Changes to an antibody Fv against an enkurin domain-containing protein

The target was an enkurin domain-containing protein from Stentor coeruleus.

Target sequence: MNSRNREVKTFSNIPATRSSINRLETEVKKLRKELDSLIALKIYKPDEVRNTDAHAIEELRHLIETKESTILQLKLML

Starting Fv: VH: EVQLVESGGGLVQPGRSLRLSCAASGFTFSSYEMHWVRQAPGKGLEWVSGISRYGGITDYADSVKGRFTISRDNAKNSLYLQMNSLRAEDTALYYCAKENYDDINFYPYFDYWGQGTLVTVSS VL: DIQMTQSPSSLSASVGDRVTITCRASQSIDDWLNWFQHKPGKAPKLLIYGASNLQSGVPSRFSGSGSGTDFTLTISSLQPEDFATYYCQQNDGSLPYTFGQGTKLEIK

Predicted structure:
């Protein structure tokens, strides 16, 4: 049970506020920009994929999915 | 324990090149963005360059664009800065910095820095 | 690019004094501002993140406030180990980042 009778709800200890959601959305936007950059490199310049792990695209997709799920849960609690 | 150890600094003539390295340990290197920050003698801190987790996004301060290249090798837990066409104003102590996000409110910040490697560009 | 301007550039104070350092952004950065302490020969040290959040292990005499364009770092009672240069940094998670020019805090 929460120890403060306050108005802010939490999900996984993350406050369900517009401010926290906005910051997490900003992080996801950055992760998607990197994902798009790696996909483009793989498609258009496959010989230059030296710093791309074989699973880097998969790891970014999974990370993005996890954070997007958290964003949805936080929004439902607003 | 998180450690960042820079190397590769030295005395070089203008127009020459140098490559800095930063060896990382004590954390999962590929999970964090990495940065170079420098301090010229008698001057403040200047952000130089940053690189995303897998190198898909890089960016540079205007003062070094076209001359410096940031890169990383996640298999070697290493960050690099290739510095070409060096100028006297590039003389500085160069720090490697790790970027993190706090777990609760997701603010980004540099949580760990190395001790720096000195680059002197002198004719 | 966002420019960060610190005030004052240098400051003399005595142990026990209350000190306020300000930082102004050239455009609104919400609360995406960090404060660092830097002593010669040492790595910079994070004090405050997100304008007002005290980093773990930083003494409670340090505090930060502000949002938008105007920010302050306050040291409520100076200690001998607080004489250093202080930097604000804009960091919204998007490159590039910028530091203020620094405020040198000297012993009076």
């Amino acid at each position: 049970m929460n120890s403060r009778n306050r108005e802010v709800k939490t999900f996984s200890n993350i406050p369900a506020t517009r401010s926290s959601i906005n910051r997490l959305e900003t992080e996801v936007k950055k992760l998607r920009k990197e994902l798009d950059s790696l996909i483009a490199l793989k498609i258009y310049k496959p010989d230059e994929v030296r710093n791309t792990d074989a699973h880097a695209i998969e790891e970014l997709r999974h990370l993005i999915e996890t954070k997007e799920s958290t964003i949805l849960q936080l929004k439902l609690m607003l | 324990e998180v450690q960042l150890v820079e190397s590769g600094g030295g005395l070089v003539q203008p127009g020459r090149s140098l490559r800095l390295s930063c060896a990382a340990s004590g954390f999962t290197f590929s999970s964090y963005e990495m940065h170079w920050v420098r301090q010229a003698p008698g001057k403040g801190l200047e952000w130089v360059s940053g690189i995303s987790r897998y190198g898909g996004i890089t960016d540079y301060a205007d003062s070094v664009k076209g001359r410096f290249t940031i890169s990383r090798d996640n298999a070697k837990n290493s960050l690099y800065l290739q510095m070409n066409s060096l100028r006297a104003e590039d003389t500085a102590l160069y720090y490697c910095a790790k970027e993190n996000y706090d777990d609760i409110n997701f603010y980004p910040y540099f949580d760990y820095w190395g001790q720096g490697t000195l680059v002197t560009v002198s004719s | 690019d966002i420019q960060m301007t610190q005030s004052p550039s240098s400051l003399s104070a005595s142990v026990g004094d209350r000190v306020t350092i300000t930082c102004r952004a050239s455009q609104s950065i919400d609360d995406w501002l960090n404060w660092f302490q830097h002593k010669p020969g040492k790595a910079p040290k994070l004090l405050i993140y997100g304008a007002s959040n005290l980093q773990s292990g930083v003494p409670s005499r340090f505090s930060g406030s502000g949002s938008g364009t105007d920010f302050t770092l306050t040291i409520s009672s100076l200690q001998p180990e607080d004489f250093a240069t202080y930097y604000c940094q804009q960091n919204d998670g998007s490159l590039p980042y910028t530091f203020g020019q620094g405020t040198k805090l000297e012993i009076k």

All structures and effects on binding were computed, not measured.

The first mutant combined H:G55→R and H:Y107→F, and the prediction placed it above the starting design. (H: and L: mark the heavy and light chains, target residues have no prefix, and each chain is numbered sequentially.) In CDR-H2, the arginine kept glycine's backbone hydrogen bond to E34, added a salt bridge to D53 and a hydrogen bond to the E48 backbone, and lay against R50 despite their like charges. Framework H:R72 gained a backbone hydrogen bond with R50. In CDR-H3, H:F107 stayed against R23 but lost tyrosine's hydrogen bond. Arginine's reach may explain the gain, though neither change was isolated. Both entered the working design.

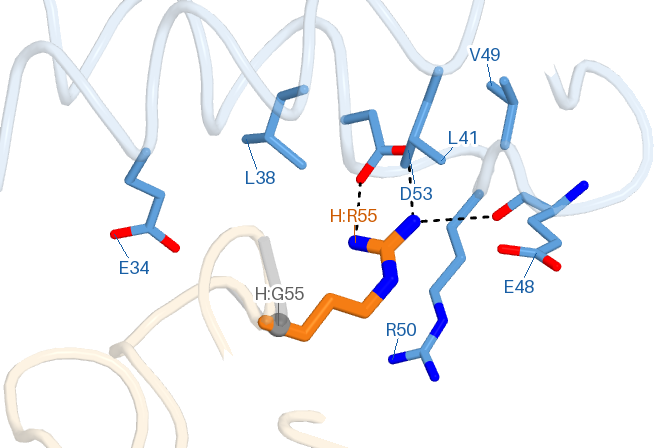
H:G55→R near E34, E48, R50 and D53, with the old side chain gray, the new one orange and target residues blue. Throughout, dashed lines are the polar contacts of just the one model drawn; the text follows the consensus of the predictions, so the two can differ.

After H:Y54→F and L:G93→Y, predicted affinity was far lower than the working design's. H:F54 kept tyrosine's contacts with E34, A56 and L60 and added E59. In CDR-L3, L:Y93 traded a backbone hydrogen bond to K30 for packing against T26 and K30. Neither was kept.

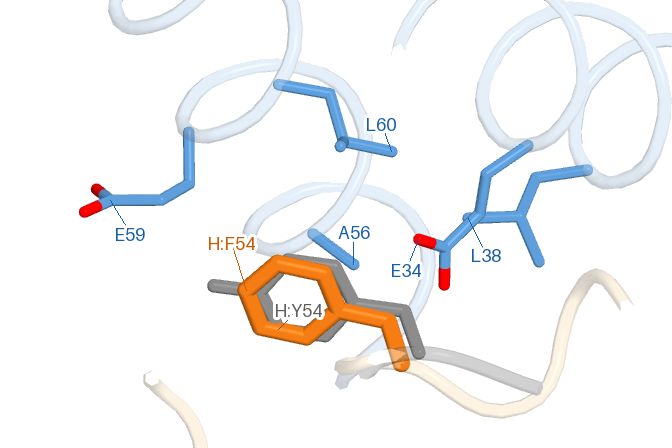
H:Y54→F near E34, A56, E59 and L60.

The takeaway for H:R55→Y with H:F106→H was that predicted binding deteriorated sharply. No reliable pose emerged, so any loss of arginine's bridge to D53 or phenylalanine's hydrophobic contact with I14 and L24 could only be inferred. The working design stood.

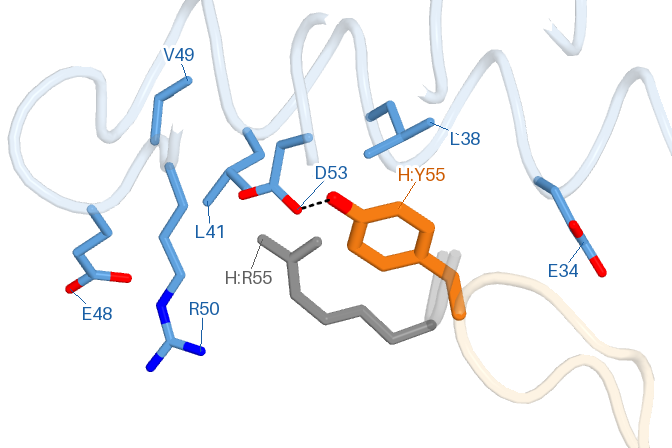
H:R55→Y near E34, E48, R50 and D53.

With H:Y54→F made alone, recognition of the target was expected to deteriorate greatly. The ring still met E34, A56 and L60, added E59, and retained its backbone hydrogen bond. These contacts did not explain why removing one hydroxyl cost so much. Tyrosine stayed.

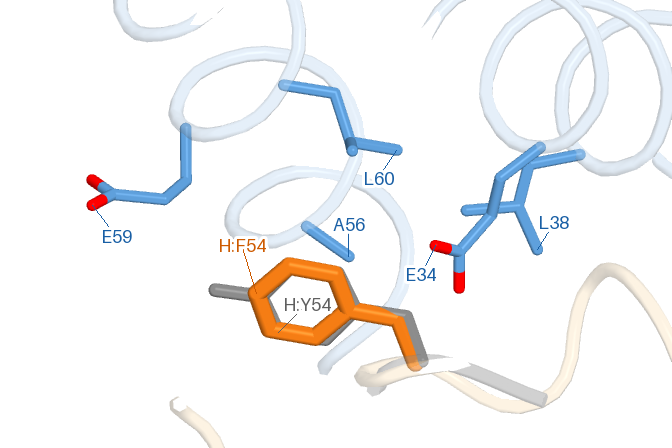
H:Y54→F with E34, L38, A56, E59 and L60.

Modelling of H:Y101→F with H:P108→Y, both in CDR-H3, placed the mutant above the working design. H:F101 gave up a hydrogen bond to K30 and settled against L24 and E27. Where proline had made no lasting contact, H:Y108 hydrogen-bonded to the side chain and backbone of E27 and rested against E27 and K30. Nearby, H:F106 gained S20 and H:I104 lost P15. The pair may have moved a hydroxyl to a more useful place, and both were carried forward.

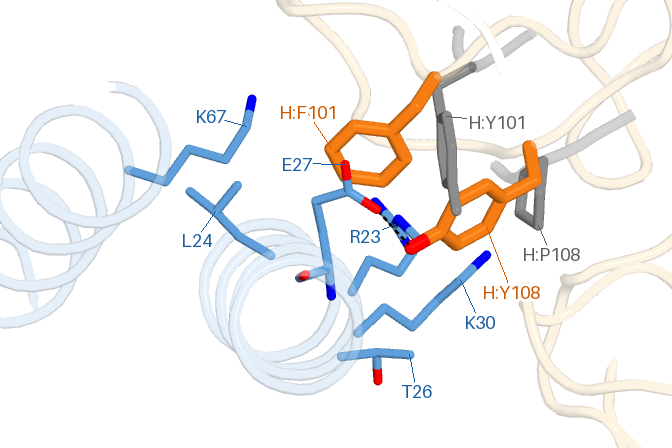
H:Y101→F and H:P108→Y near L24, E27 and K30.

After H:R53→Y and H:Y54→E, computed affinity was far lower, and both were dropped. The pose was uncertain. Plausibly, CDR-H2 suffered from losing the H:R53 salt bridge to E27 and from replacing a ring beside E34 with a repelling negative charge.

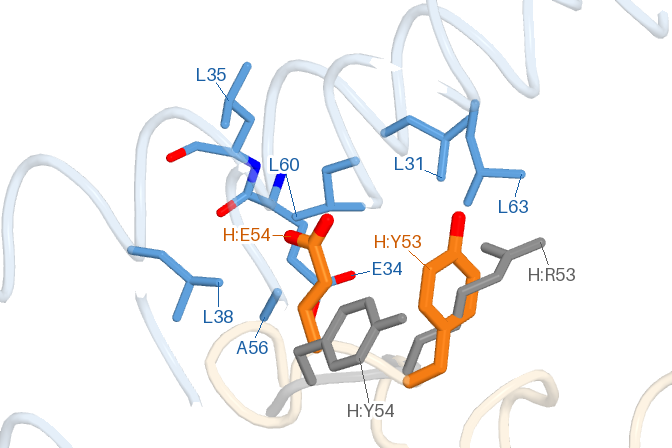
H:R53→Y and H:Y54→E laid onto the earlier design's pose, near L31, E34, L60 and L63.

For H:F106→Q with L:Y97→Q, the upshot was much weaker predicted binding. H:F106 had covered S20, R23 and L24, while L:Y97 in CDR-L3 had only grazed K30. The mutant could not be placed reliably, perhaps because flexible, polar glutamines were poor substitutes for rings. Both aromatics stayed.

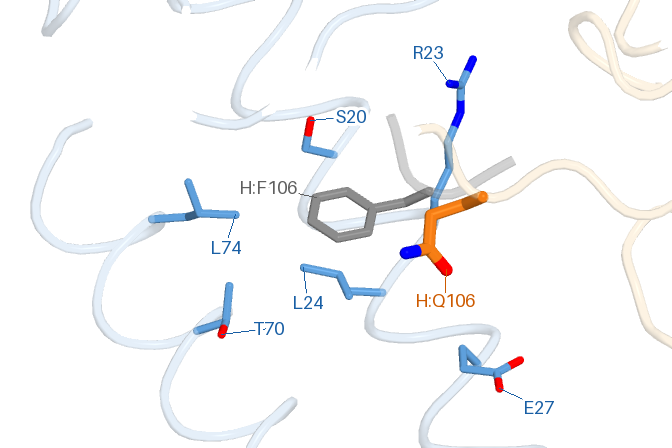
H:F106→Q near S20, R23 and L24.

With H:R53→A and H:Y108→W, recognition was predicted to deteriorate severely, and neither was adopted. No dependable pose was found. Alanine lacks arginine's charge and tryptophan lacks tyrosine's hydroxyl, so both changes probably loosened the hold on E27.

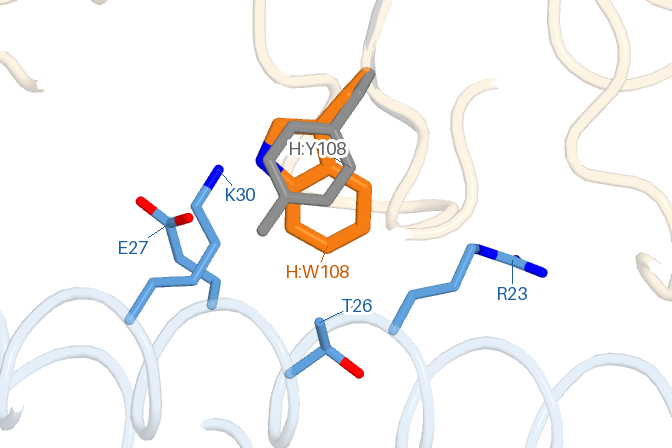
H:Y108→W laid onto the earlier design's pose, near R23, T26, E27 and K30.

Modelling of H:E33→D with H:F101→Y put the mutant far below the working design. The shorter acid in CDR-H1 still bridged to K30 but sat near the like charge of E34. H:Y101 gained a hydrogen bond to E27 and left L24. Although H:Y54 gained a hydrogen bond to E59, it lost its backbone bond to E34, H:S52 lost packing there, and the H:R53 bridge to E27 broke. This disturbance of CDR-H2 may have been the cost. Both changes were discarded.

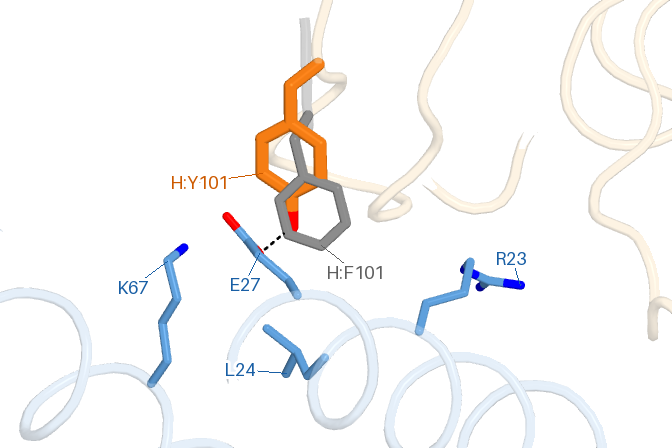
H:F101→Y near R23, L24, E27 and K67.

After H:F106→Y and L:D92→G, predicted affinity was lower. H:Y106 kept the old contacts and added I14 and L74, and H:R53 reached L31. In CDR-L3, however, the faint contact of L:D92 with T26 vanished, along with the L:G93 backbone bond to K30. A more flexible loop may have outweighed the extra packing. Neither was retained.

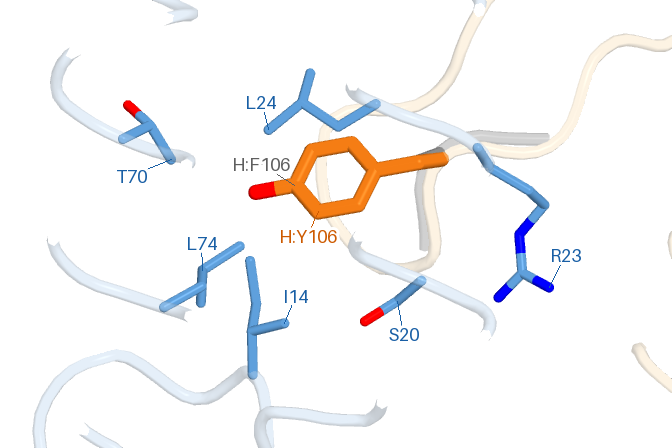
H:F106→Y near I14, S20, R23, L24 and L74.

The takeaway for H:S52→L with H:Y54→W was a large fall in modelled binding. Both original residues had hydrogen-bonded to and leaned on E34, whereas neither replacement held any lasting contact. The pose moved, H:R72 and H:N105 lost their backbone bonds, and L:D31 paired with R4. The space around E34 seemed unsuited to the added bulk, and the pair was set aside.

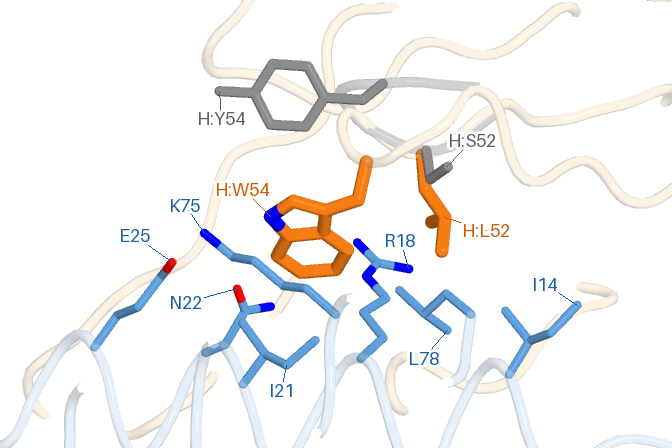
H:Y54→W and H:S52→L, with the old binder laid onto the new pose, near R18, I21, N22 and E25.

With H:F107→Y and L:D92→Y, recognition was expected to be far poorer. The binder shifted, H:Y107 left R23, and L:Y92 brushed E48 instead of T26. The bonds from H:R72 to R50, L:D31 to R23 and L:G93 to K30 were lost. Since H:Y107 had fitted in the starting design, the bulkier L:Y92 was the likelier cause, though unproven. The working design was unchanged.

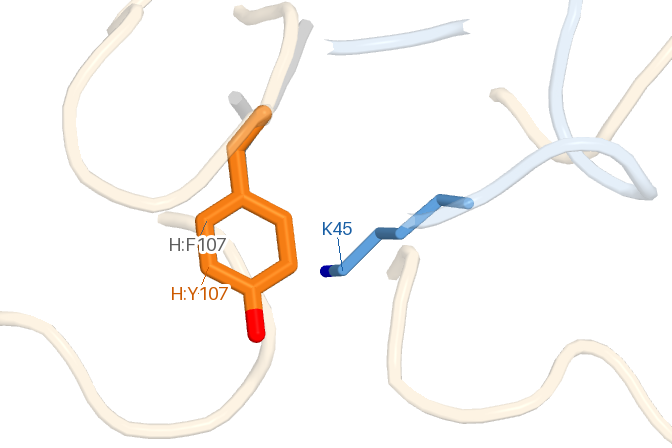
H:F107→Y, with the old binder laid onto the new pose and K45 drawn.

Modelling of H:D103→E placed it about level with the working design. The longer CDR-H3 acid turned a glancing contact with K67 into a salt bridge, and H:R53 reached L63. Such a bridge may barely repay the cost of shedding water and ordering flexible side chains. Aspartate stayed.

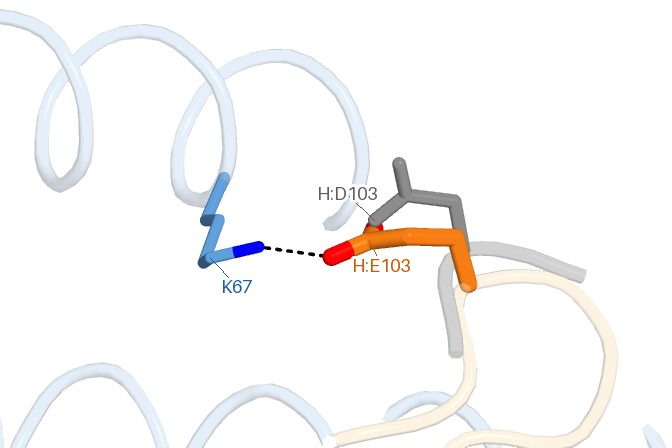
H:D103→E beside K67.

After H:N105→L, predicted affinity was higher. This CDR-H3 position kept its backbone hydrogen bond to R23, and leucine added contact with P15. Proline's nonpolar ring probably suited a hydrocarbon side chain better than an amide. The change joined the working design.

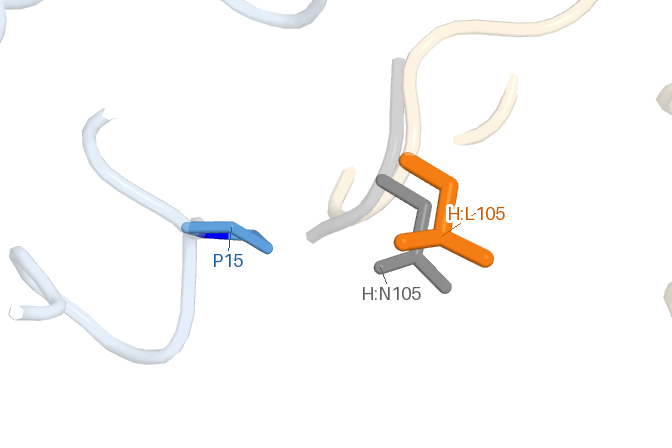
H:N105→L beside P15.

For H:I57→T with H:F101→Y, the upshot was a steep drop in predicted binding. In CDR-H2, threonine still met K33 and E34, with less nonpolar surface to offer. H:Y101 again left L24, while H:L105 lost P15 and H:Y108 lost its packing against E27. The hydroxyl may have unsettled CDR-H3, though its effect was not isolated. Neither was kept.

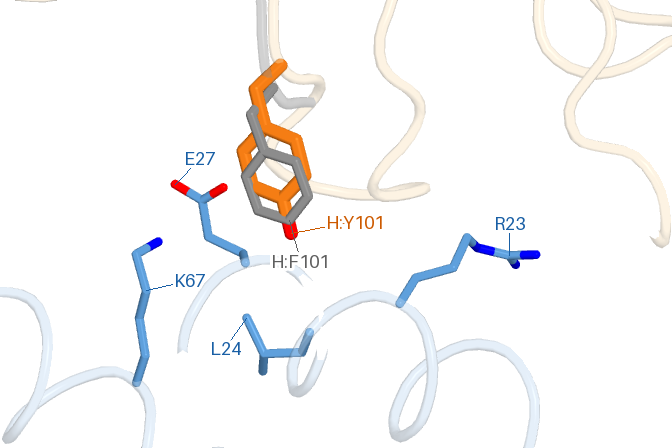
H:F101→Y with R23, L24, E27 and K67.

With L:G93→Q, recognition was predicted to continue about unaltered. Glutamine replaced the backbone bond to K30 with a side-chain one and lay against T26 and K30, while L:W32 in CDR-L1 lost T26. The gains and losses apparently cancelled, and glycine stayed.

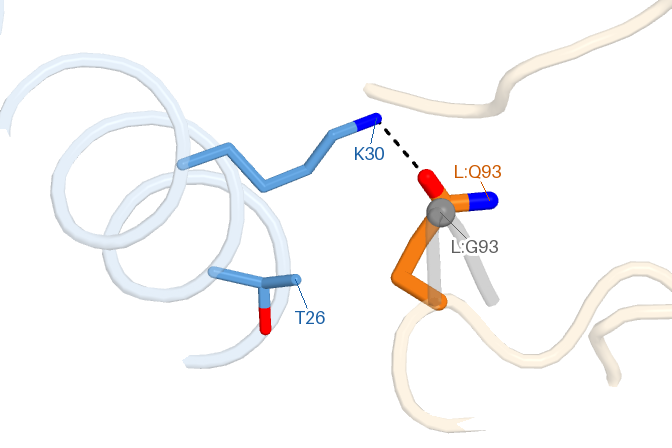
L:G93→Q near T26 and K30.

Modelling of H:L105→D with L:G93→Y put the mutant far below the working design. Aspartate kept the backbone bond to R23 but lost P15, consistent with a nonpolar preference there. L:Y93 touched T26 without bonding to K30, and H:I104 lost N13. Either change could have contributed, and both were dropped.

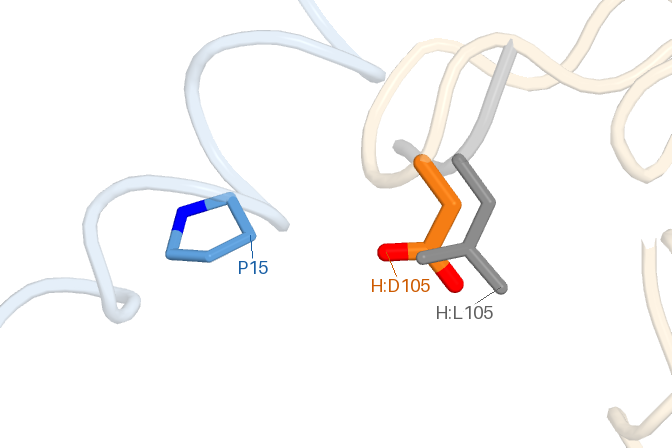
H:L105→D beside P15.

The best design overall carried H:G55→R, H:Y101→F, H:N105→L, H:Y107→F and H:P108→Y. It was predicted to bind far better than the start, with a confidently modelled interface.

Final Fv: VH: EVQLVESGGGLVQPGRSLRLSCAASGFTFSSYEMHWVRQAPGKGLEWVSGISRYRGITDYADSVKGRFTISRDNAKNSLYLQMNSLRAEDTALYYCAKENFDDILFFYYFDYWGQGTLVTVSS VL: DIQMTQSPSSLSASVGDRVTITCRASQSIDDWLNWFQHKPGKAPKLLIYGASNLQSGVPSRFSGSGSGTDFTLTISSLQPEDFATYYCQQNDGSLPYTFGQGTKLEIK

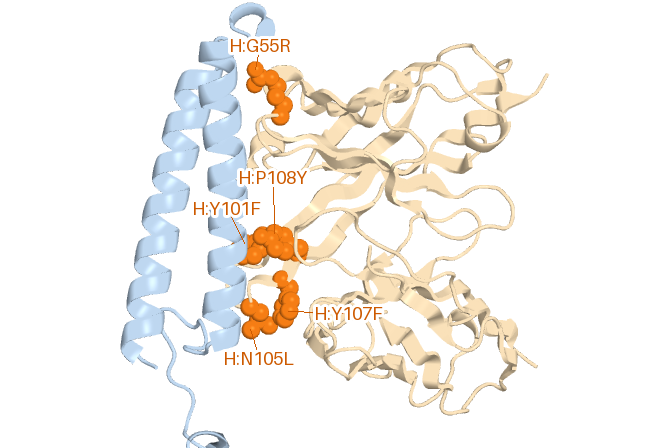
The whole final complex, with the target pale blue, the binder pale orange and side chains that differ from the start as orange spheres.

The predictions favored a binder that matched the target's helical charges: acidic H:E33 and H:E99 at K30, acidic L:D31 at R23, and arginines H:R53 at E27 and H:R55 at D53. Around E34, they favored small H:S52 and H:G56, nonpolar H:I57, and specifically tyrosine at H:54. In CDR-H3, they favored hydrophobic H:F101, H:L105, H:F106 and H:F107 over the patch spanning I14, P15, R23 and L24, with H:Y108 hydrogen-bonding to E27. Of the adopted changes, only H:N105→L was tested alone.

The predictions argued against removing the H:Y54 hydroxyl. Paired changes also suggested avoiding added bulk near E34, loss of either arginine, polar replacements on the hydrophobic patch, and tyrosine at L:92 or L:93. Glycine or glutamine at L:93, each bonding to K30, served about equally, and extra contacts alone did not ensure better predicted binding.